# Fitting a minibinder to a SIMPL domain

How does a helical binder grip a surface with few charged side chains to pair with? This site, on a SIMPL domain-containing protein from Actinomycetes, is largely a mix of nonpolar residues and glycines, spread over a helix, strands and loops. A binder must match its shape while accommodating its polar backbone.

Target sequence: MEPAPRVVVRGDVTHRVAPDHAELTLTVTGRDRQRDRALALVADHQRGVTDLLERFADLVTEHSTQGVSVHPVVEGRHRVTGHLASVSTRVRVAEVGRAGELAVAAAALGGCELWGPHWGLDPDSPAHAAARTAAIGEAVTRARGYAAAVGSTLTGLVELRDVGAGHGGLPVSATASRASGLPEAPEFDLTPALQDVHGAVEAVFTLTPPDLDAL

Starting binder, 91 residues: GISEEIEEELREFFKEEIEKLEKGEISIEELLEKLAKKVKKLLGGEISEKKIKKLMEIFKKILEFFKENGYPLDPREMFFKFRFLLQLILN

Every structure and every verdict on binding here comes from computation, not experiment. Each trial mutates the best design so far and is compared with it. Mutated residues are always the binder's, and the residues they contact are the target's.

## Trial 1: K61Y and F84Y

What do two tyrosines bring? K61, in helix 3, has no steady target contact, while F84, in helix 4, rests against L24, A103 and L114.

The pair gives a predicted gain and is kept. Y61 reaches V104, A185 and P186. Y84 lies along L114, W115 and G116, hydrogen-bonding to the G116 backbone. The binder's I58, F65 and F66 also pick up P186, A108 and L109, respectively. Broader nonpolar contact may help, but this trial cannot credit either mutation alone.

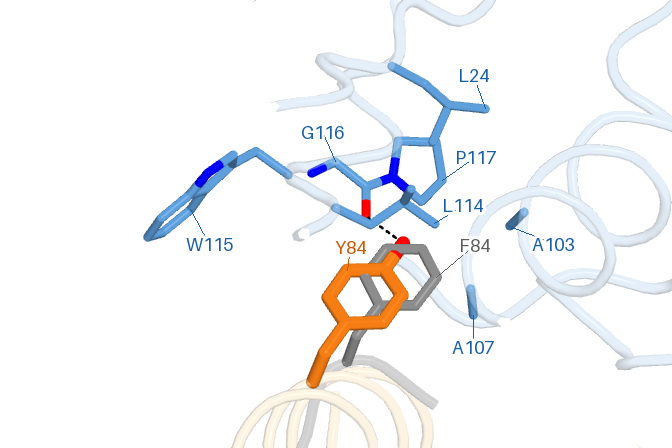
F84Y near target L24, A103 and L114–P117, with the old side chain gray, the new one orange and target residues blue. The close-ups each come from a single predicted structure, whose polar contacts are dashed; the discussion ignores those that don't recur across predictions.

## Trial 2: E77Y

Can tyrosine replace E77, the helix 4 glutamate that hydrogen-bonds to the backbone of G111?

The predicted loss is large, and E77 stays. The variant cannot be placed confidently on the target. A bulky neutral ring is probably a poor substitute for a carboxylate beside this loop.

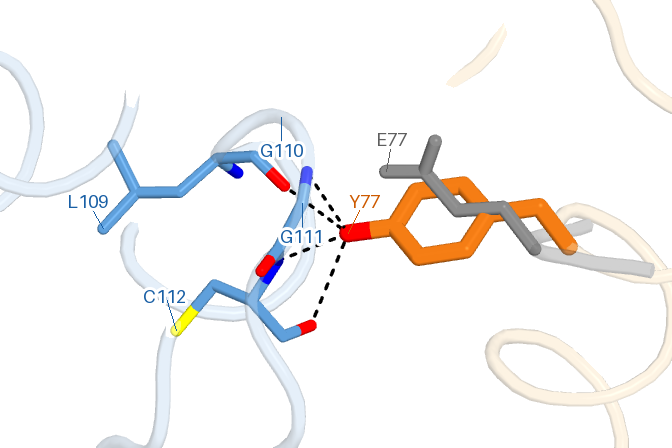
E77Y beside target residues L109–C112.

## Trial 3: Y84I

Does isoleucine suit the place where Y84 touches L114, W115 and G116 and bonds to the G116 backbone?

This variant is far inferior by the score and is dropped. No reliable binding arrangement emerges. A short, branched side chain may fail to cover the surface that a flat ring spans.

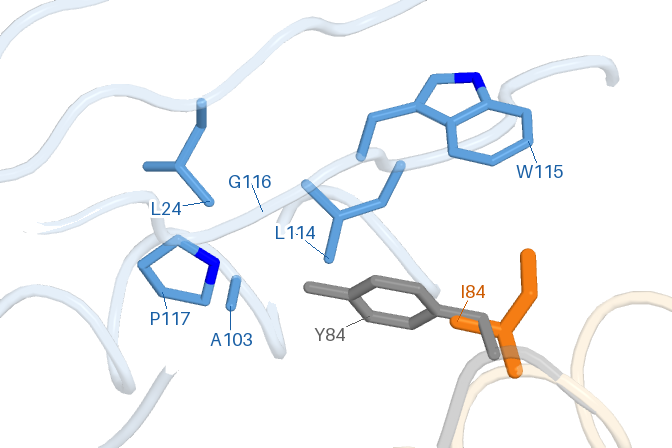
Y84I near target L24, A103 and L114–P117.

## Trial 4: E77S

Could a small hydroxyl group take over E77's hydrogen bond to the G111 backbone?

The predicted effect is strongly negative, so E77 remains. The modelled complex is again uncertain. With both a larger and a smaller hydroxyl-bearing residue faring badly, glutamate's charge and reach seem to matter.

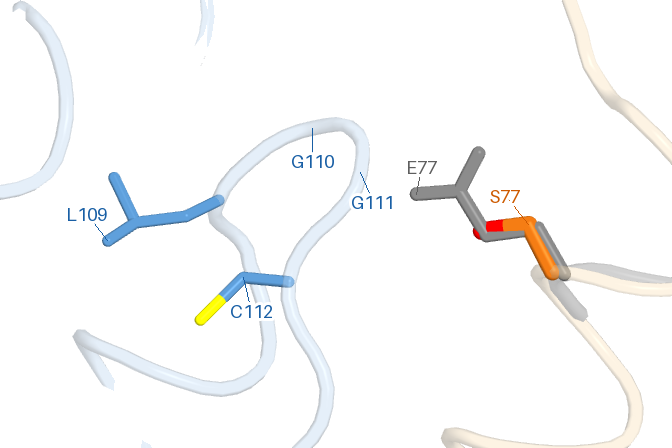
E77S beside target residues L109–C112.

## Trial 5: L88N

What happens when polar asparagine replaces L88, which sits in helix 4 against F188 and L190?

The result is a predicted gain, and N88 is carried forward. It touches the same two residues, while the binder's I89 loses F188. These contacts do not explain the improvement, though an amide might suit the nearby target backbone.

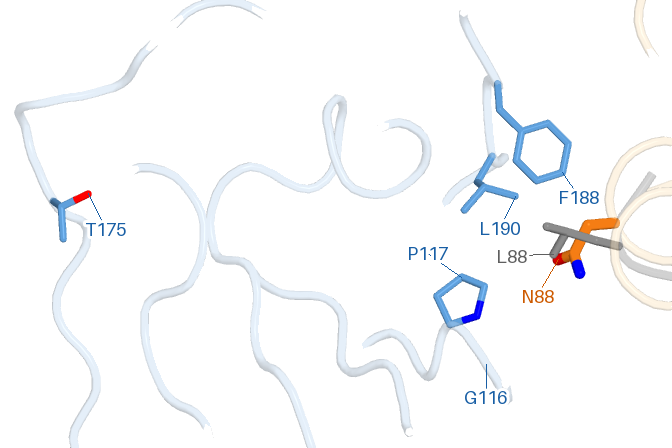
L88N among target G116, P117, F188 and L190.

## Trial 6: Y61L

Is leucine enough at position 61, where tyrosine meets V104, A185 and P186?

A large predicted loss follows, and Y61 is retained. The variant finds no dependable placement. Aromatic rings often stack well on proline, and leucine may be too small to bridge the target's helix and loop.

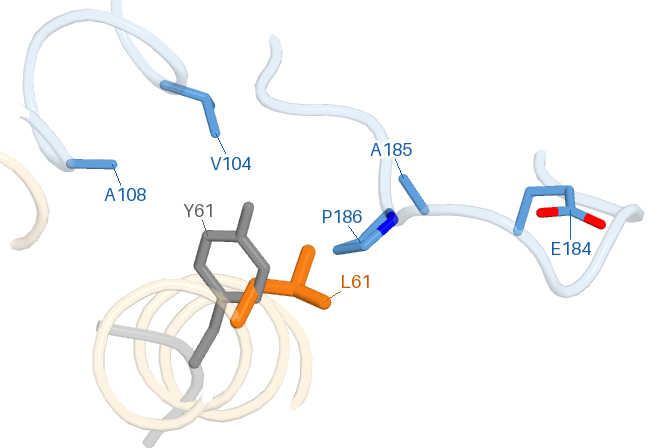
Y61L near target V104, A185 and P186.

## Trial 7: K38L

Does removing a charge from helix 2 matter? K38 makes no lasting contact with the target.

The predicted effect is neutral, and the mutation is not adopted. L38 also stays clear of the target, which probably explains the result.

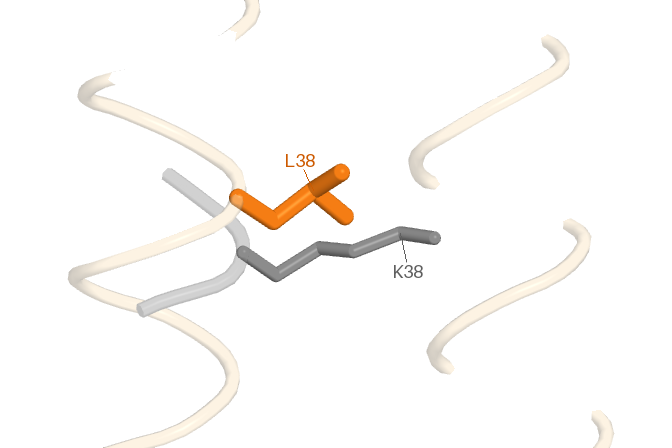
K38L, with no target residue close enough to draw.

## Trial 8: K54R and L85Y

How do two larger side chains fare together? K54, in helix 3, only grazes E187, and L85, in helix 4, leans on F188.

By the score, the double mutant is far inferior, and neither change is kept. Its position on the target is uncertain. Arginine might disturb the loop contact, or tyrosine might bury an unpaired hydroxyl, but the two effects cannot be separated.

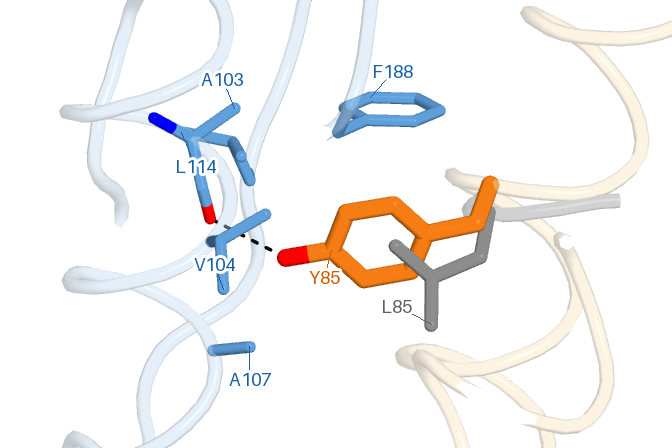
L85Y near target A103, V104, A107 and F188.

## Trial 9: Y84I

Does isoleucine behave differently now that the binder carries N88? Y84 still lies against L114, W115 and G116, with its backbone hydrogen bond.

Once more the predicted loss is large, and Y84 stays. No convincing complex forms in the model, suggesting that N88 cannot make up for the missing ring.

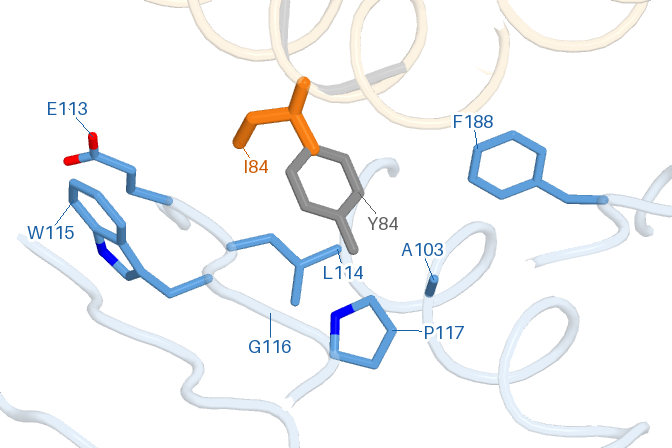
Y84I laid onto the earlier design's pose, near target A103, L114–P117 and F188.

## Trial 10: F65Y

What does a hydroxyl add to F65, the helix 3 ring that rests on A108?

There is essentially no predicted change, so F65 remains. Y65 keeps the A108 contact and finds no new partner. The shared ring appears to do the work.

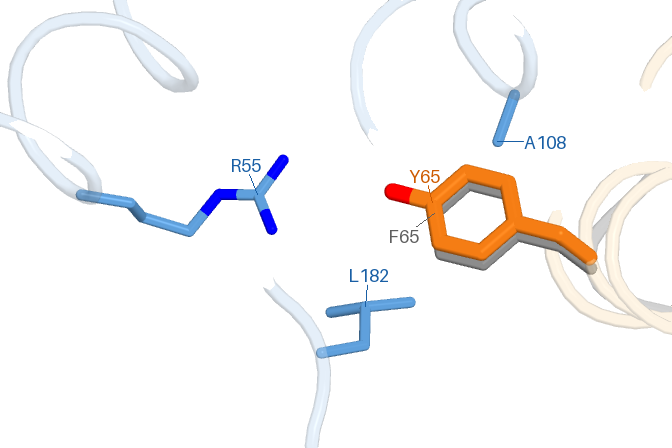
F65Y near target R55, A108 and L182.

## Trial 11: N91S

Should the binder's last residue be smaller? N91, in a loop, just brushes T191.

The two designs are about level by the score, and N91 stays. S91 has no steady target contact, so that light touch probably contributes little.

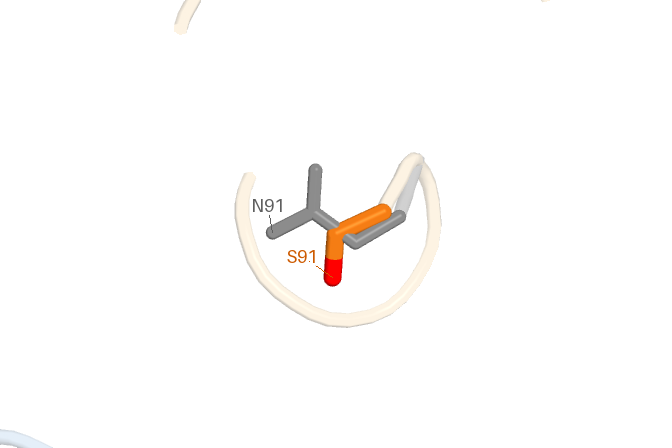
N91S, with no target residue near enough to show.

## Trial 12: Y84L

Can leucine, which branches farther out than isoleucine, replace Y84 against L114, W115 and G116 without its hydrogen bond?

The predicted effect is sharply negative, and the mutation is discarded. This variant also lacks a trustworthy placement. Two differently branched residues now suggest that nonpolar character alone is insufficient here.

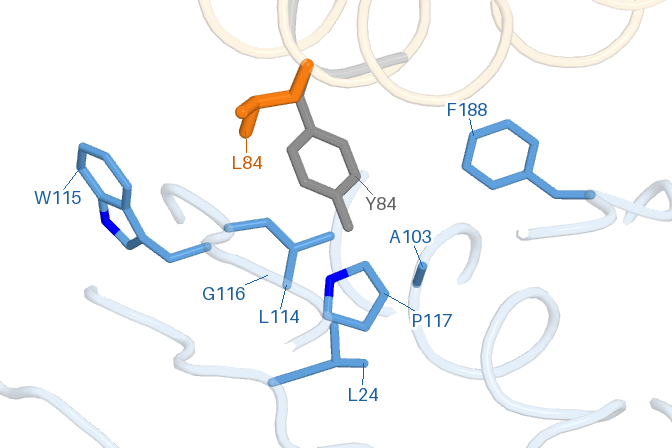
Y84L laid onto the earlier design's pose, near target L24, A103 and L114–P117.

## Trial 13: Y84F

What if position 84 returns to phenylalanine? Y84 contacts L114, W115 and G116, and its hydroxyl can bond to the G116 backbone.

The variant is superior by the score and becomes the best design so far. F84 holds L114 and W115 and regains L24 and A103. The ring, then, seems to matter more than the hydrogen bond, and may settle better into this nonpolar patch without a hydroxyl. This also hints that K61Y drove the gain in trial 1, although N88 was absent then.

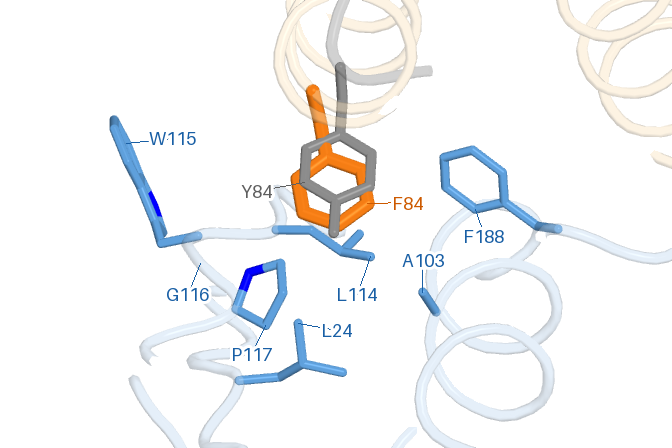
Y84F near target L24, A103, L114 and W115.

## Trial 14: L85F

Is there room for phenylalanine at position 85, where leucine touches only F188?

The predicted effect is positive, and F85 is kept. It retains F188 and adds A103, V104 and A107, apparently filling space between the target's loop and helix. The binder's E77 also settles against G111, and its F84 against G116. Tyrosine's poor showing in trial 8 could still reflect either its hydroxyl or K54R.

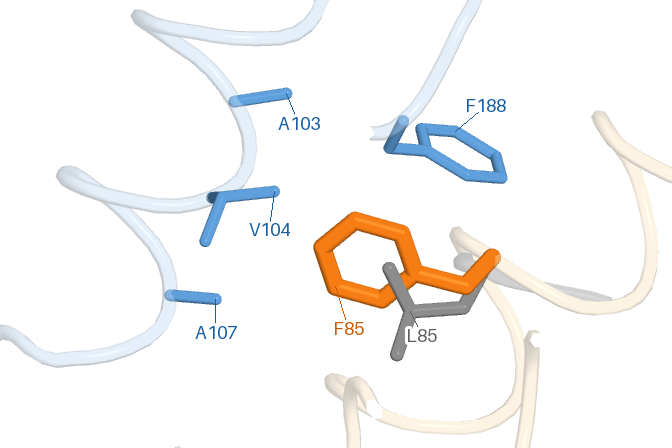
L85F among target A103, V104, A107 and F188.

## Trial 15: L31F

Does a ring make a difference at L31, a helix 2 residue with no steady target contact?

Neither a gain nor a loss is predicted, and L31 is retained. F31 does not engage the target either, so the interface is probably unaffected.

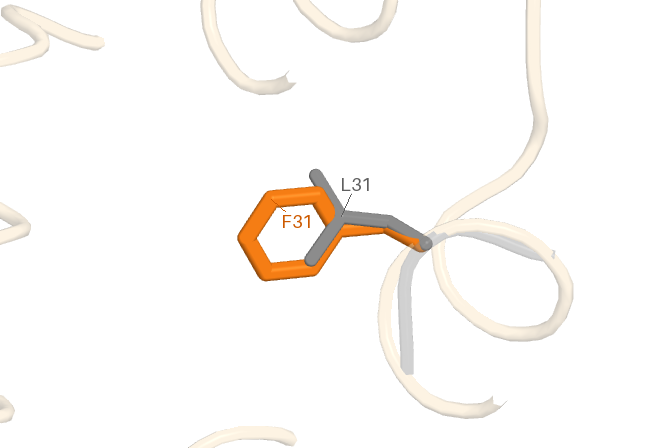
L31F, with no target residue within drawing range.

## Trial 16: K81I

Can isoleucine stand in for K81? This helix 4 lysine lies against A107 and hydrogen-bonds to the backbones of A107, L109 and C112.

The outcome is a large predicted loss, and K81 stays. No binding arrangement is modelled with confidence. Lysine's ammonium group probably satisfies a cluster of backbone carbonyls at the end of the target's helix, which isoleucine cannot do.

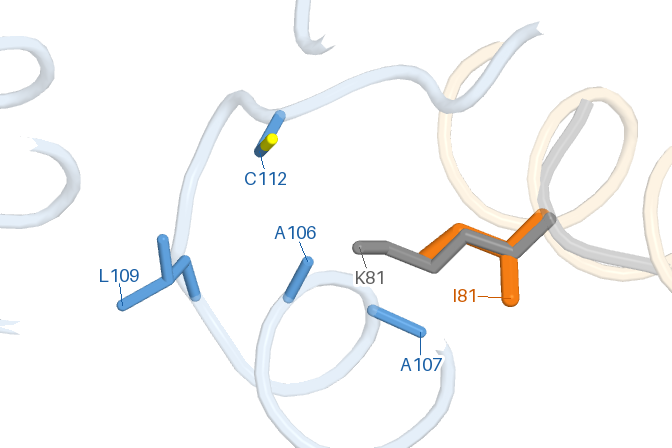
K81I near target A106, A107, L109 and C112.

## What this target wants

The best design overall carries K61Y, L85F and L88N, with position 84 back at phenylalanine. It is far superior to the start by the score, and its interface is predicted with confidence.

Final binder: GISEEIEEELREFFKEEIEKLEKGEISIEELLEKLAKKVKKLLGGEISEKKIKKLMEIFKYILEFFKENGYPLDPREMFFKFRFFLQNILN

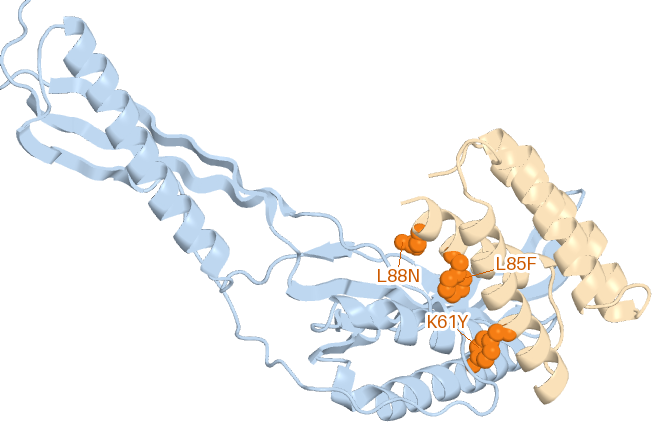
The final complex, with the target pale blue, the binder pale orange and side chains that differ from the start as orange spheres.

The predictions favor three aromatic anchors on binder helices 3 and 4: Y61 against V104, A185 and P186; F84 against L24, A103 and L114–G116; and F85 between the target's helix and F188. Position 65 accepts phenylalanine or tyrosine beside A108.

They also favor polar side chains that meet the target's backbone: E77 at G111, K81 at A107, L109 and C112, and N88, which bonds to G116 in the final model.

The mutations tried at binder positions 31, 38 and 91 make little predicted difference. The models argue against leucine at 61, leucine or isoleucine at 84, tyrosine or serine at 77, isoleucine at 81, and combining K54R with L85Y.